A methionine at the end of a helix, followed by a glycine and a phenylalanine in a loop, marks the binding site considered here. The target is a UBA domain-containing protein from Pentapetalae, possibly a single domain of it, and the binder is a 126-residue nanobody. All structures and binding outcomes below are computational predictions, and none comes from an assay.

Target sequence: MSRQTSPGSSGDPIADKYITSGLNRDAVPLAVANFGDNPTKVREFADHYTRLRDMGFSSNAVGEALLMFDNDTEKALAYLLNNSS

Starting nanobody: DVQLVESGGGLVQAGGSLRLSCAASGFTFSKAPMYWGRQAPGKGREWVSGIDSDGTLKAYASSVKGRFTISRDNAKNTLYLQMNNLKPEDTALYYCVKPKKPGLDRFSLDDEYYYWGQGTQVTVSS

Modelled complex:
Amino acid sequence: MSRQTSPGSSGDPIADKYITSGLNRDAVPLAVANFGDNPTKVREFADHYTRLRDMGFSSNAVGEALLMFDNDTEKALAYLLNNSS
Amino acid sequence: DVQLVESGGGLVQAGGSLRLSCAASGFTFSKAPMYWGRQAPGKGREWVSGIDSDGTLKAYASSVKGRFTISRDNAKNTLYLQMNNLKPEDTALYYCVKPKKPGLDRFSLDDEYYYWGQGTQVTVSS
């Protein structure tokens, strides 16, 4: 069993595979939990996650919004915007 | 110092169009998400639209979707809002908005979390 030096490793070998390949370590566990070991869906989710994180939202808010709207980044962003103060 | 200067507002008849601009300085514009917000007389602030740093991800409030288009020119440090088919309920002070810091659970539209410009007035008559 090879050891991975990666802070915040999930402890899930499937998730660790995607994180090691360069995908966002916060996004991958959520993607694997919801889509399984599906490279296309996991990579797509991680990309969308990173885009929304770059918009200034927290990890939890981004994850919830993307899952709520089936990984639709525009709908997820609109939802996050409509939670005005 | 972050500065956001809106322009392009005015008086327009219902059904008309306006294009708002926001000149940005004091930060690396090409690496920042940007937003338009608005505040109608006697009402709270609301989000209108948002755009990511390279302009590929855009979103709109349901009340303006299909009528307004957000865009940016990173070479000119300028944010835009094209407003078509304007309605009297679009009457508001329109603000260019930049987040101060990342990691909010949900957006709050106050000065603690966002830089807001001075605004440009849009008045739509029937």

Residues are numbered sequentially along each chain, without an antibody numbering scheme. In the starting model, the binder's Pro33 and Tyr35 in CDR1 rest on the target's Met55. In CDR2, Asp52 and Thr56 engage target Arg51, while Leu57 and Ala59 lie along the helix bearing target Leu77. Framework Trp47 meets target Leu81 and Ser84. Each variant is compared with the baseline, the best design up to that point.

## Variant 1: Lys101Gln/Gly103His

Both mutations fall in the binder's CDR3, where Lys101 has no stable contact with the target and Gly103 only grazes target Arg53. Computed binding is essentially unchanged. His103 now packs against Arg53, while Gln101 stays out of contact. The added contact may be too peripheral to matter, and neither mutation is kept.

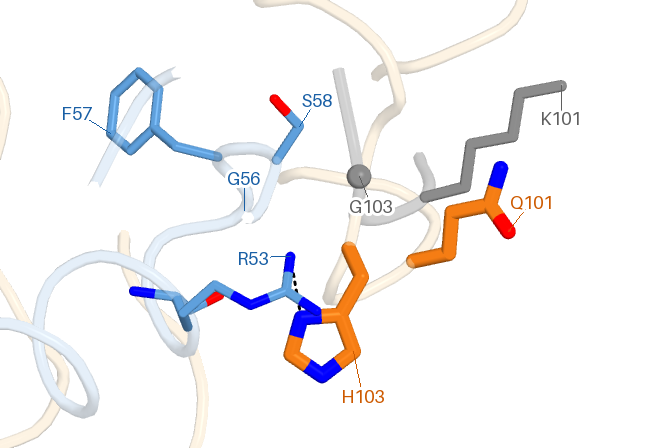
Gly103His and Lys101Gln near target Arg53, Gly56, Phe57 and Ser58, with old side chains gray, new ones orange and target residues blue. The close-ups each come from a single predicted structure, whose polar contacts are dashed; the text goes by what most predictions agree on, which may be fewer bonds.

## Variant 2: Gly103Glu/Phe107Met

Gly103 is replaced again, this time with Phe107, a CDR3 residue that lies against the target's Gly56 and Phe57. The result is a predicted gain, and the pair enters the baseline. Glu103 only brushes target Arg53, Gly56 and Ser58, whereas Met107 packs against Phe57, Leu81 and Ser84. A flexible methionine may follow this surface better than a rigid ring, though this variant cannot separate the two mutations.

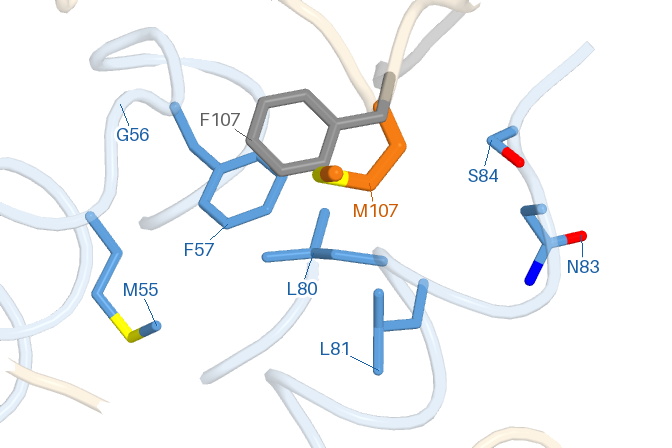
Phe107Met among target Met55, Gly56, Phe57, Leu80, Leu81, Asn83 and Ser84.

## Variant 3: Met107Phe

The binder's Met107, in contact with target Phe57, Leu81 and Ser84, reverts to phenylalanine while Glu103 stays. This variant ranks lower. The ring keeps Phe57 and Ser84 but misses Leu81, and a new hydrogen bond from the backbone of binder Leu104 to target Arg53 does not compensate. Methionine therefore remains, probably favored for its reach to Leu81.

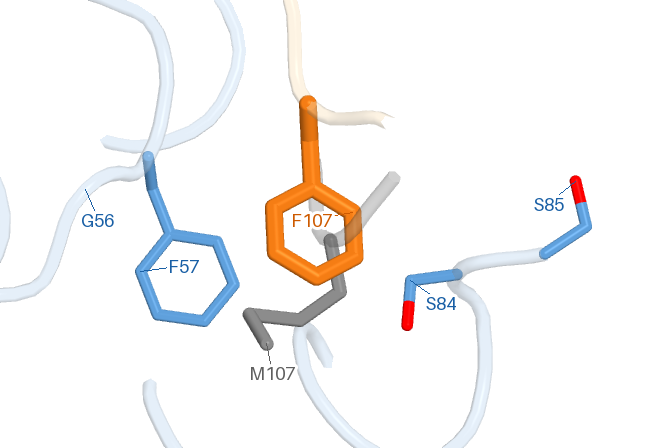
Met107Phe near target Gly56, Phe57, Ser84 and Ser85, with the old binder laid onto the new pose.

## Variant 4: Gly50Val

Gly50, in the binder's CDR2, has no side chain and makes only glancing contact with target Met55 and Leu81. Valine here is predicted to strengthen binding and is carried forward. It packs against target Leu77 and Leu81, plausibly filling a hydrophobic gap. Elsewhere, binder Pro99 gains contact with Met55 and Tyr114 forms a hydrogen bond to the backbone of target Gly56, although Met107 leaves target Phe57.

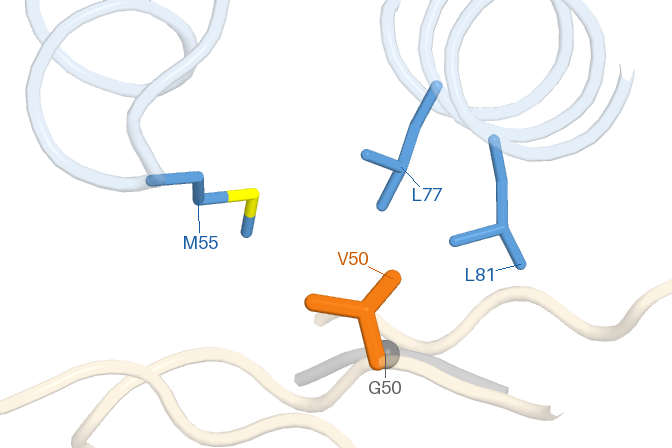
Gly50Val beside target Met55, Leu77 and Leu81.

## Variant 5: Tyr35Val/Pro102Met

In the baseline, the binder's Tyr35 hydrogen-bonds to the backbone of target Met55 and packs against Phe57 and Leu81, while Pro102 in CDR3 rests on target Arg53. Computed binding goes down when both are replaced. Val35 makes no lasting contact, Met102 merely skims target Arg53 and Asp54, and binder Thr56 loses its hydrogen bond to Arg51. Removing a ring from the hydrophobic center is a likely cause, but the loss of proline may also contribute.

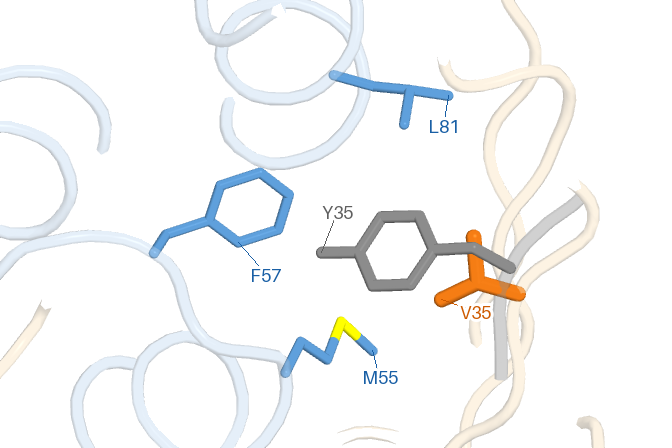
Tyr35Val facing target Met55, Phe57 and Leu81.

## Variant 6: Val50Leu/Leu57Asp

The binder's Val50 sits against target Leu77 and Leu81, and its Leu57 spans target Arg51, Met55, Thr73, Glu74 and Leu77. This pair of mutations brings a large predicted loss. No reliable pose emerges, so new contacts cannot be described. Leucine might crowd position 50, and aspartate would put a negative charge beside Leu77 and the acidic Glu74. Either could be responsible.

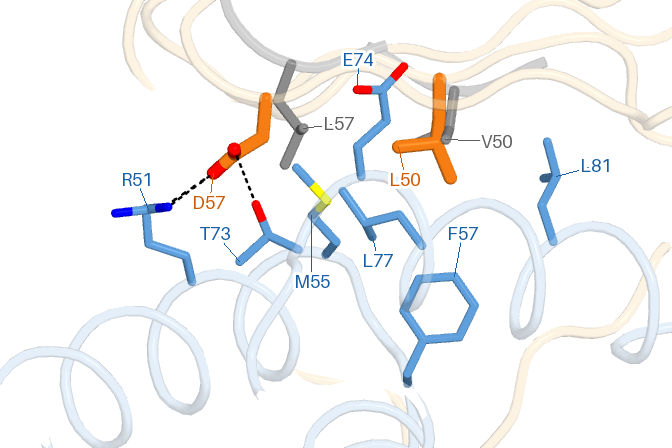
Leu57Asp and Val50Leu with target Arg51, Met55, Phe57, Thr73, Glu74, Leu77 and Leu81.

## Variant 7: Glu103Gly

The binder's Glu103, which just reaches target Arg53, returns to glycine. The variant ranks level with the baseline, so glutamate stays. The Gly103 backbone forms hydrogen bonds with Arg53, while binder Pro99 loses contact with Met55. The glutamate side chain appears dispensable, which supports Met107 as the source of the gain in variant 2.

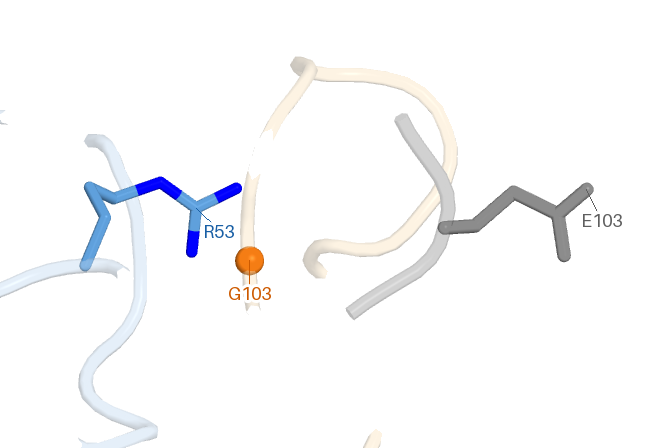
Glu103Gly beside target Arg53, with the old binder laid onto the new pose.

## Variant 8: Glu103Gly/Tyr114Asp

The same reversion is combined with a mutation of CDR3 Tyr114, which hydrogen-bonds to the backbone of target Gly56. Predicted binding holds steady, and the baseline is retained. Asp114 has no stable contact and Pro99 again leaves Met55, but Gly103 bonds to Arg53 as before. Binder Asp105 also forms a salt bridge with Arg53 and packs on target Ser58, and binder Arg106 makes a backbone hydrogen bond with Gly56. The loop seems able to trade one set of polar contacts for another.

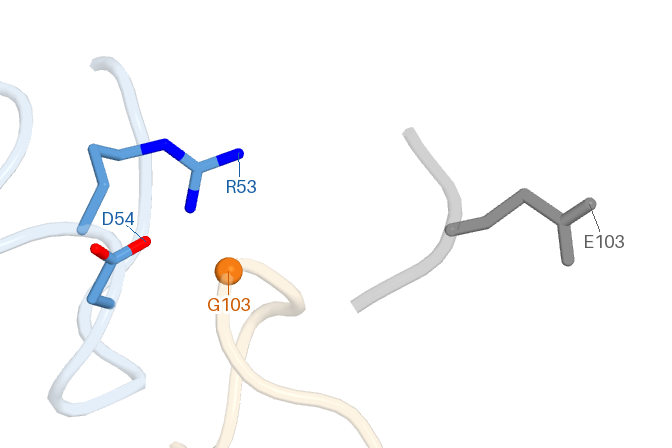
Glu103Gly near target Arg53 and Asp54, with the old binder laid onto the new pose.

## Variant 9: Asp52Thr

The binder's Asp52 forms a salt bridge with target Arg51 and also packs against Met55. With threonine in its place, the design is predicted to bind worse. Thr52 still touches Met55, but the salt bridge is gone, as is the contact of Pro99 with Met55. The likeliest explanation is that a neutral hydroxyl cannot replace a carboxylate opposite arginine.

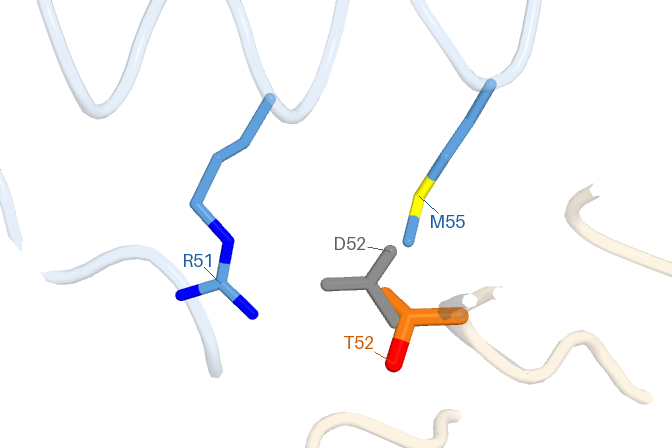
Asp52Thr next to target Arg51 and Met55.

## Variant 10: Leu104Val

Leu104, in the binder's CDR3, has no persistent contact with the target. Shortening it to valine makes no appreciable difference to computed binding, and leucine is retained. Val104 only grazes target Arg53, consistent with a position at the fringe of the interface.

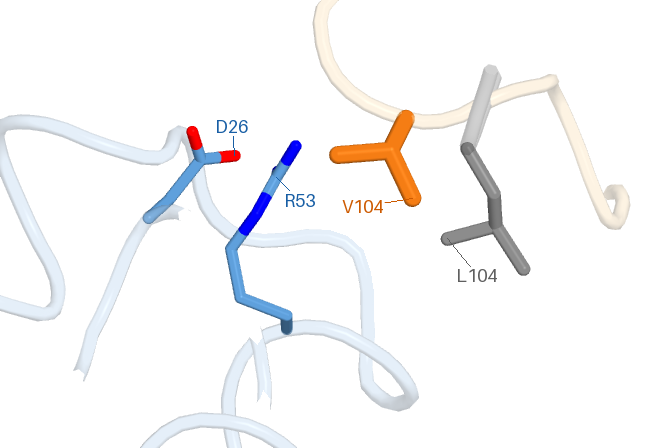
Leu104Val with target Asp26 and Arg53.

## Variant 11: Pro102Arg/Tyr114Gln

These mutations remove the binder's Pro102, which rests on target Arg53, and Tyr114, with its hydrogen bond to the Gly56 backbone. The outcome is a predicted loss. Arg102 bonds to the backbone of target Arg53 and Asp54 and packs on Gly56, Gln114 makes no stable contact, and the pose shifts. Binder Asp54 and Lys65 gain salt bridges to target Arg51 and Glu74, respectively. Meanwhile, binder Tyr35, Leu57 and Ala59 lose their respective packing on target Phe57, Glu74 and Ala78. The new polar contacts apparently do not repay that lost fit.

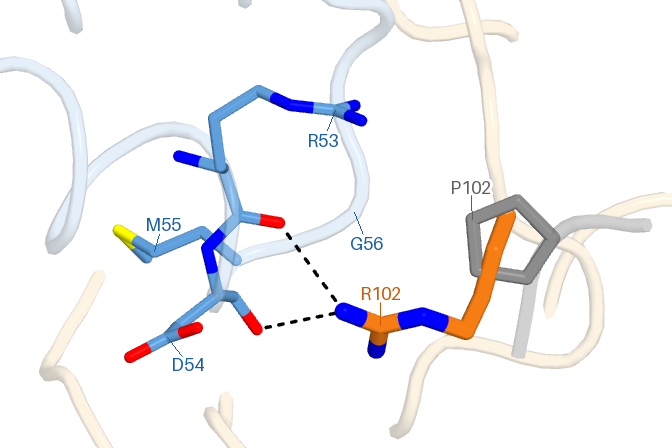
Pro102Arg near target Arg53, Asp54, Met55 and Gly56, with the old binder laid onto the new pose.

## Variant 12: Lys58Val

Lys58 lies between two contact residues of the binder's CDR2 but itself only brushes target Leu77. The valine variant ranks about the same and is not adopted. Its contact with Leu77 is equally slight, suggesting that this side chain points away from the site.

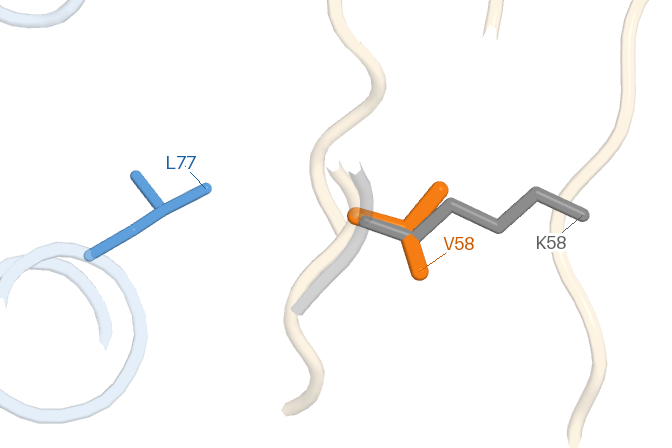
Lys58Val near target Leu77.

## Variant 13: Asp52Thr/Ala59Pro

The binder's Asp52, the partner of target Arg51, is mutated together with Ala59, which fits against target Leu77 and Ala78. Computed binding goes down sharply. In a shifted pose, Thr52 scarcely reaches Arg51 or Met55, and Pro59 packs on Leu77 and Leu81. Binder Tyr35 loses target Phe57, Val50 loses Leu77, and the Tyr60 backbone loses a hydrogen bond to target Asn82, despite new contacts near target Asp54 and Gly56. The loss exceeds that of Asp52Thr alone, so proline probably adds damage, perhaps by distorting the strand.

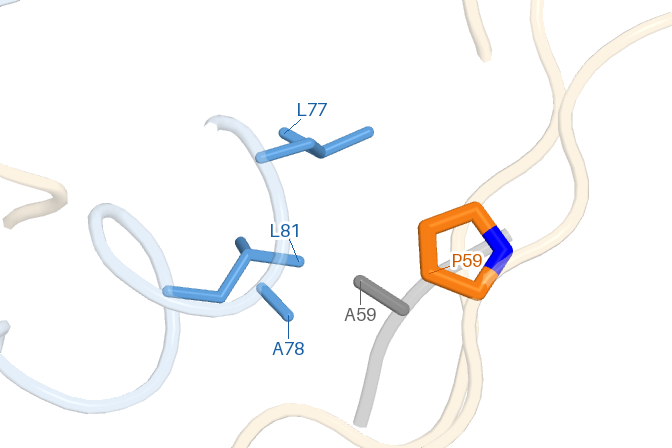
Ala59Pro against target Leu77, Ala78 and Leu81.

## Variant 14: Tyr35Phe/Leu104Ile

The binder's Tyr35 gives up the hydroxyl that bonds to the target's Met55 backbone but keeps the ring that meets Phe57 and Leu81. Leu104, which has no stable contact, becomes isoleucine. The variant ranks higher and becomes the baseline. Phe35 packs against Met55, Phe57 and Leu81, and binder Tyr114 now bonds to the Met55 backbone. Ile104 remains out of contact, making position 35 the likelier, though not yet isolated, source of the gain.

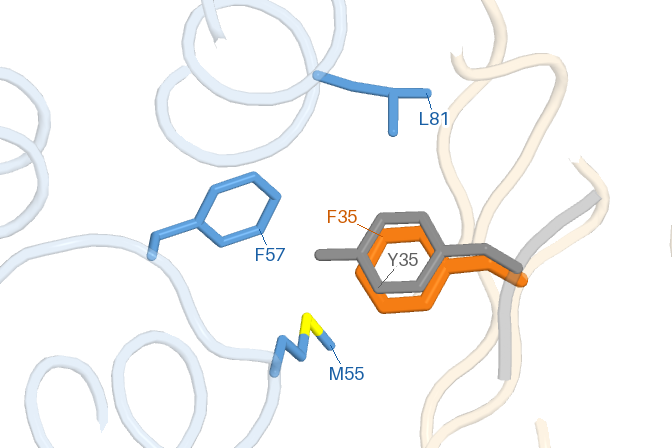
Tyr35Phe among target Met55, Phe57 and Leu81.

## Variant 15: Phe35Tyr

The binder's Phe35, set against target Met55, Phe57 and Leu81, regains its hydroxyl while Ile104 stays. This is predicted to weaken binding, so phenylalanine is kept. Tyr35 touches the same three residues and restores the hydrogen bond to the Met55 backbone, so the contacts alone do not explain the loss. Burying a hydroxyl among these nonpolar side chains may cost more than the bond returns.

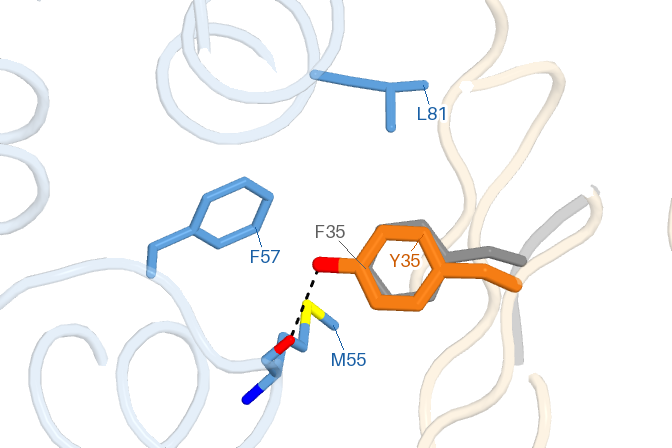
Phe35Tyr among target Met55, Phe57 and Leu81.

## Variant 16: Leu57Arg/Ala59Asp

The binder's Leu57 packs against target Arg51, Thr73, Glu74 and Leu77, and its Ala59 against Leu77 and Ala78. With both made charged, the design is predicted to bind far worse, and its pose is too uncertain to interpret. Arginine could be repelled by Arg51, and aspartate would face a nonpolar stretch of helix, but their shares of the loss are unknown.

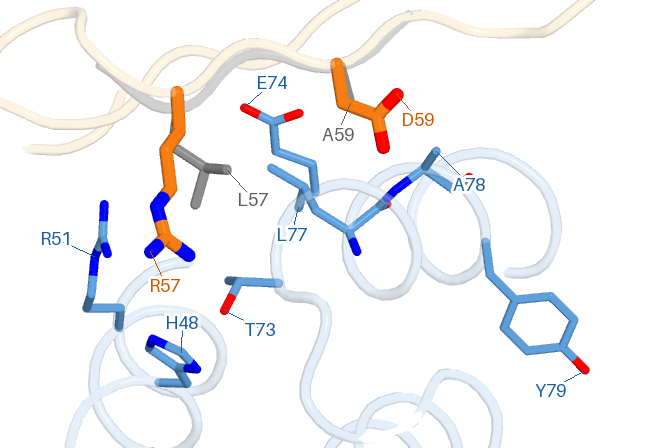
Leu57Arg and Ala59Asp with target His48, Arg51, Thr73, Glu74, Leu77, Ala78 and Tyr79, the variant laid onto the earlier design's pose.

## Variant 17: Val50Leu

The binder's Val50, now touching target Met55, Leu77 and Leu81, is enlarged on its own. The variant ranks much lower. Leu50 keeps those contacts and adds target Phe57, but binder Ala59 loses Ala78. Leucine probably overfills the space and holds the neighboring strand off the helix. This mutation could thus account for the loss in variant 6, leaving the effect of Leu57Asp unresolved.

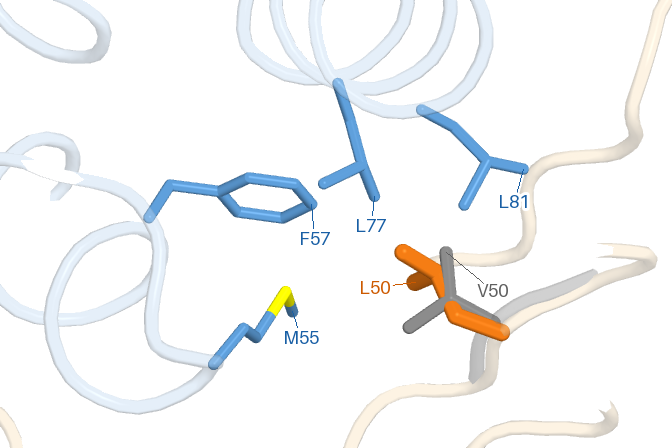
Val50Leu against target Met55, Phe57, Leu77 and Leu81.

## Variant 18: Leu109Tyr

Leu109, in the binder's CDR3, makes no stable contact with the target. Computed binding is indifferent to the change, and the baseline stands. Tyr109 is also out of contact, as expected of a position away from the site.

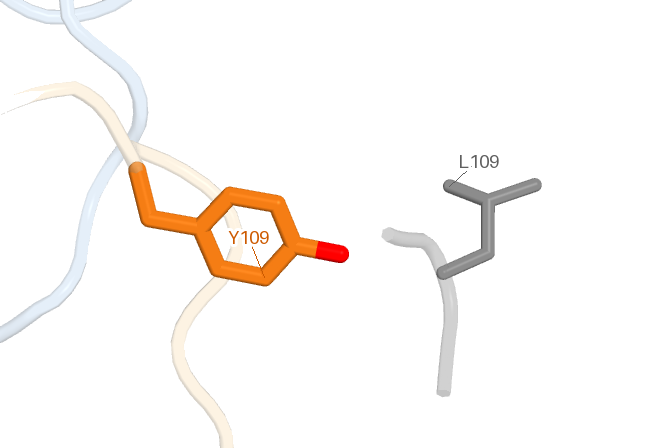
Leu109Tyr, with the old binder laid onto the new pose and no target residue close enough to be drawn.

## What the target favors

The best design is variant 14, which carries Tyr35Phe/Gly50Val/Gly103Glu/Leu104Ile/Phe107Met. It is predicted to bind far better than the starting nanobody, although its modelled interface is only moderately confident.

Final sequence: DVQLVESGGGLVQAGGSLRLSCAASGFTFSKAPMFWGRQAPGKGREWVSVIDSDGTLKAYASSVKGRFTISRDNAKNTLYLQMNNLKPEDTALYYCVKPKKPEIDRMSLDDEYYYWGQGTQVTVSS

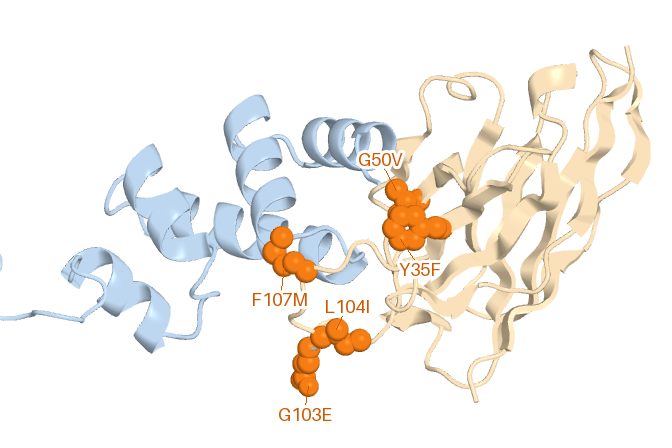
The final complex, with the target pale blue, the binder pale orange and the side chains that differ from the start as orange spheres.

The predictions favor closely fitted nonpolar side chains over the target's Met55, Phe57, Leu77 and Leu81. At binder position 35, phenylalanine is preferred to tyrosine. At position 50, valine is preferred to both the smaller glycine and the larger leucine. Methionine outranks phenylalanine at 107, though it has no steady contact in the final model. Binder Pro33 and Pro99 add packing on Met55, and Leu57 and Ala59 cover the helix around Leu77.

Among polar contacts, the best supported is the salt bridge from binder Asp52 to target Arg51. The backbones of binder Tyr60 and Ser62 also bond to target Asn82, and Tyr114 to the Met55 backbone. Binder positions 58, 101, 103, 104 and 109 appear tolerant of the mutations tried.

The predictions argue against overfilling position 50 or removing the charge at 52. On evidence from paired mutations only, they also disfavor losing the ring at 35, charges at 57 and 59, proline at 59, and replacing Pro102. Extra hydrogen bonds and salt bridges bring no predicted benefit here when they come at the expense of the hydrophobic fit.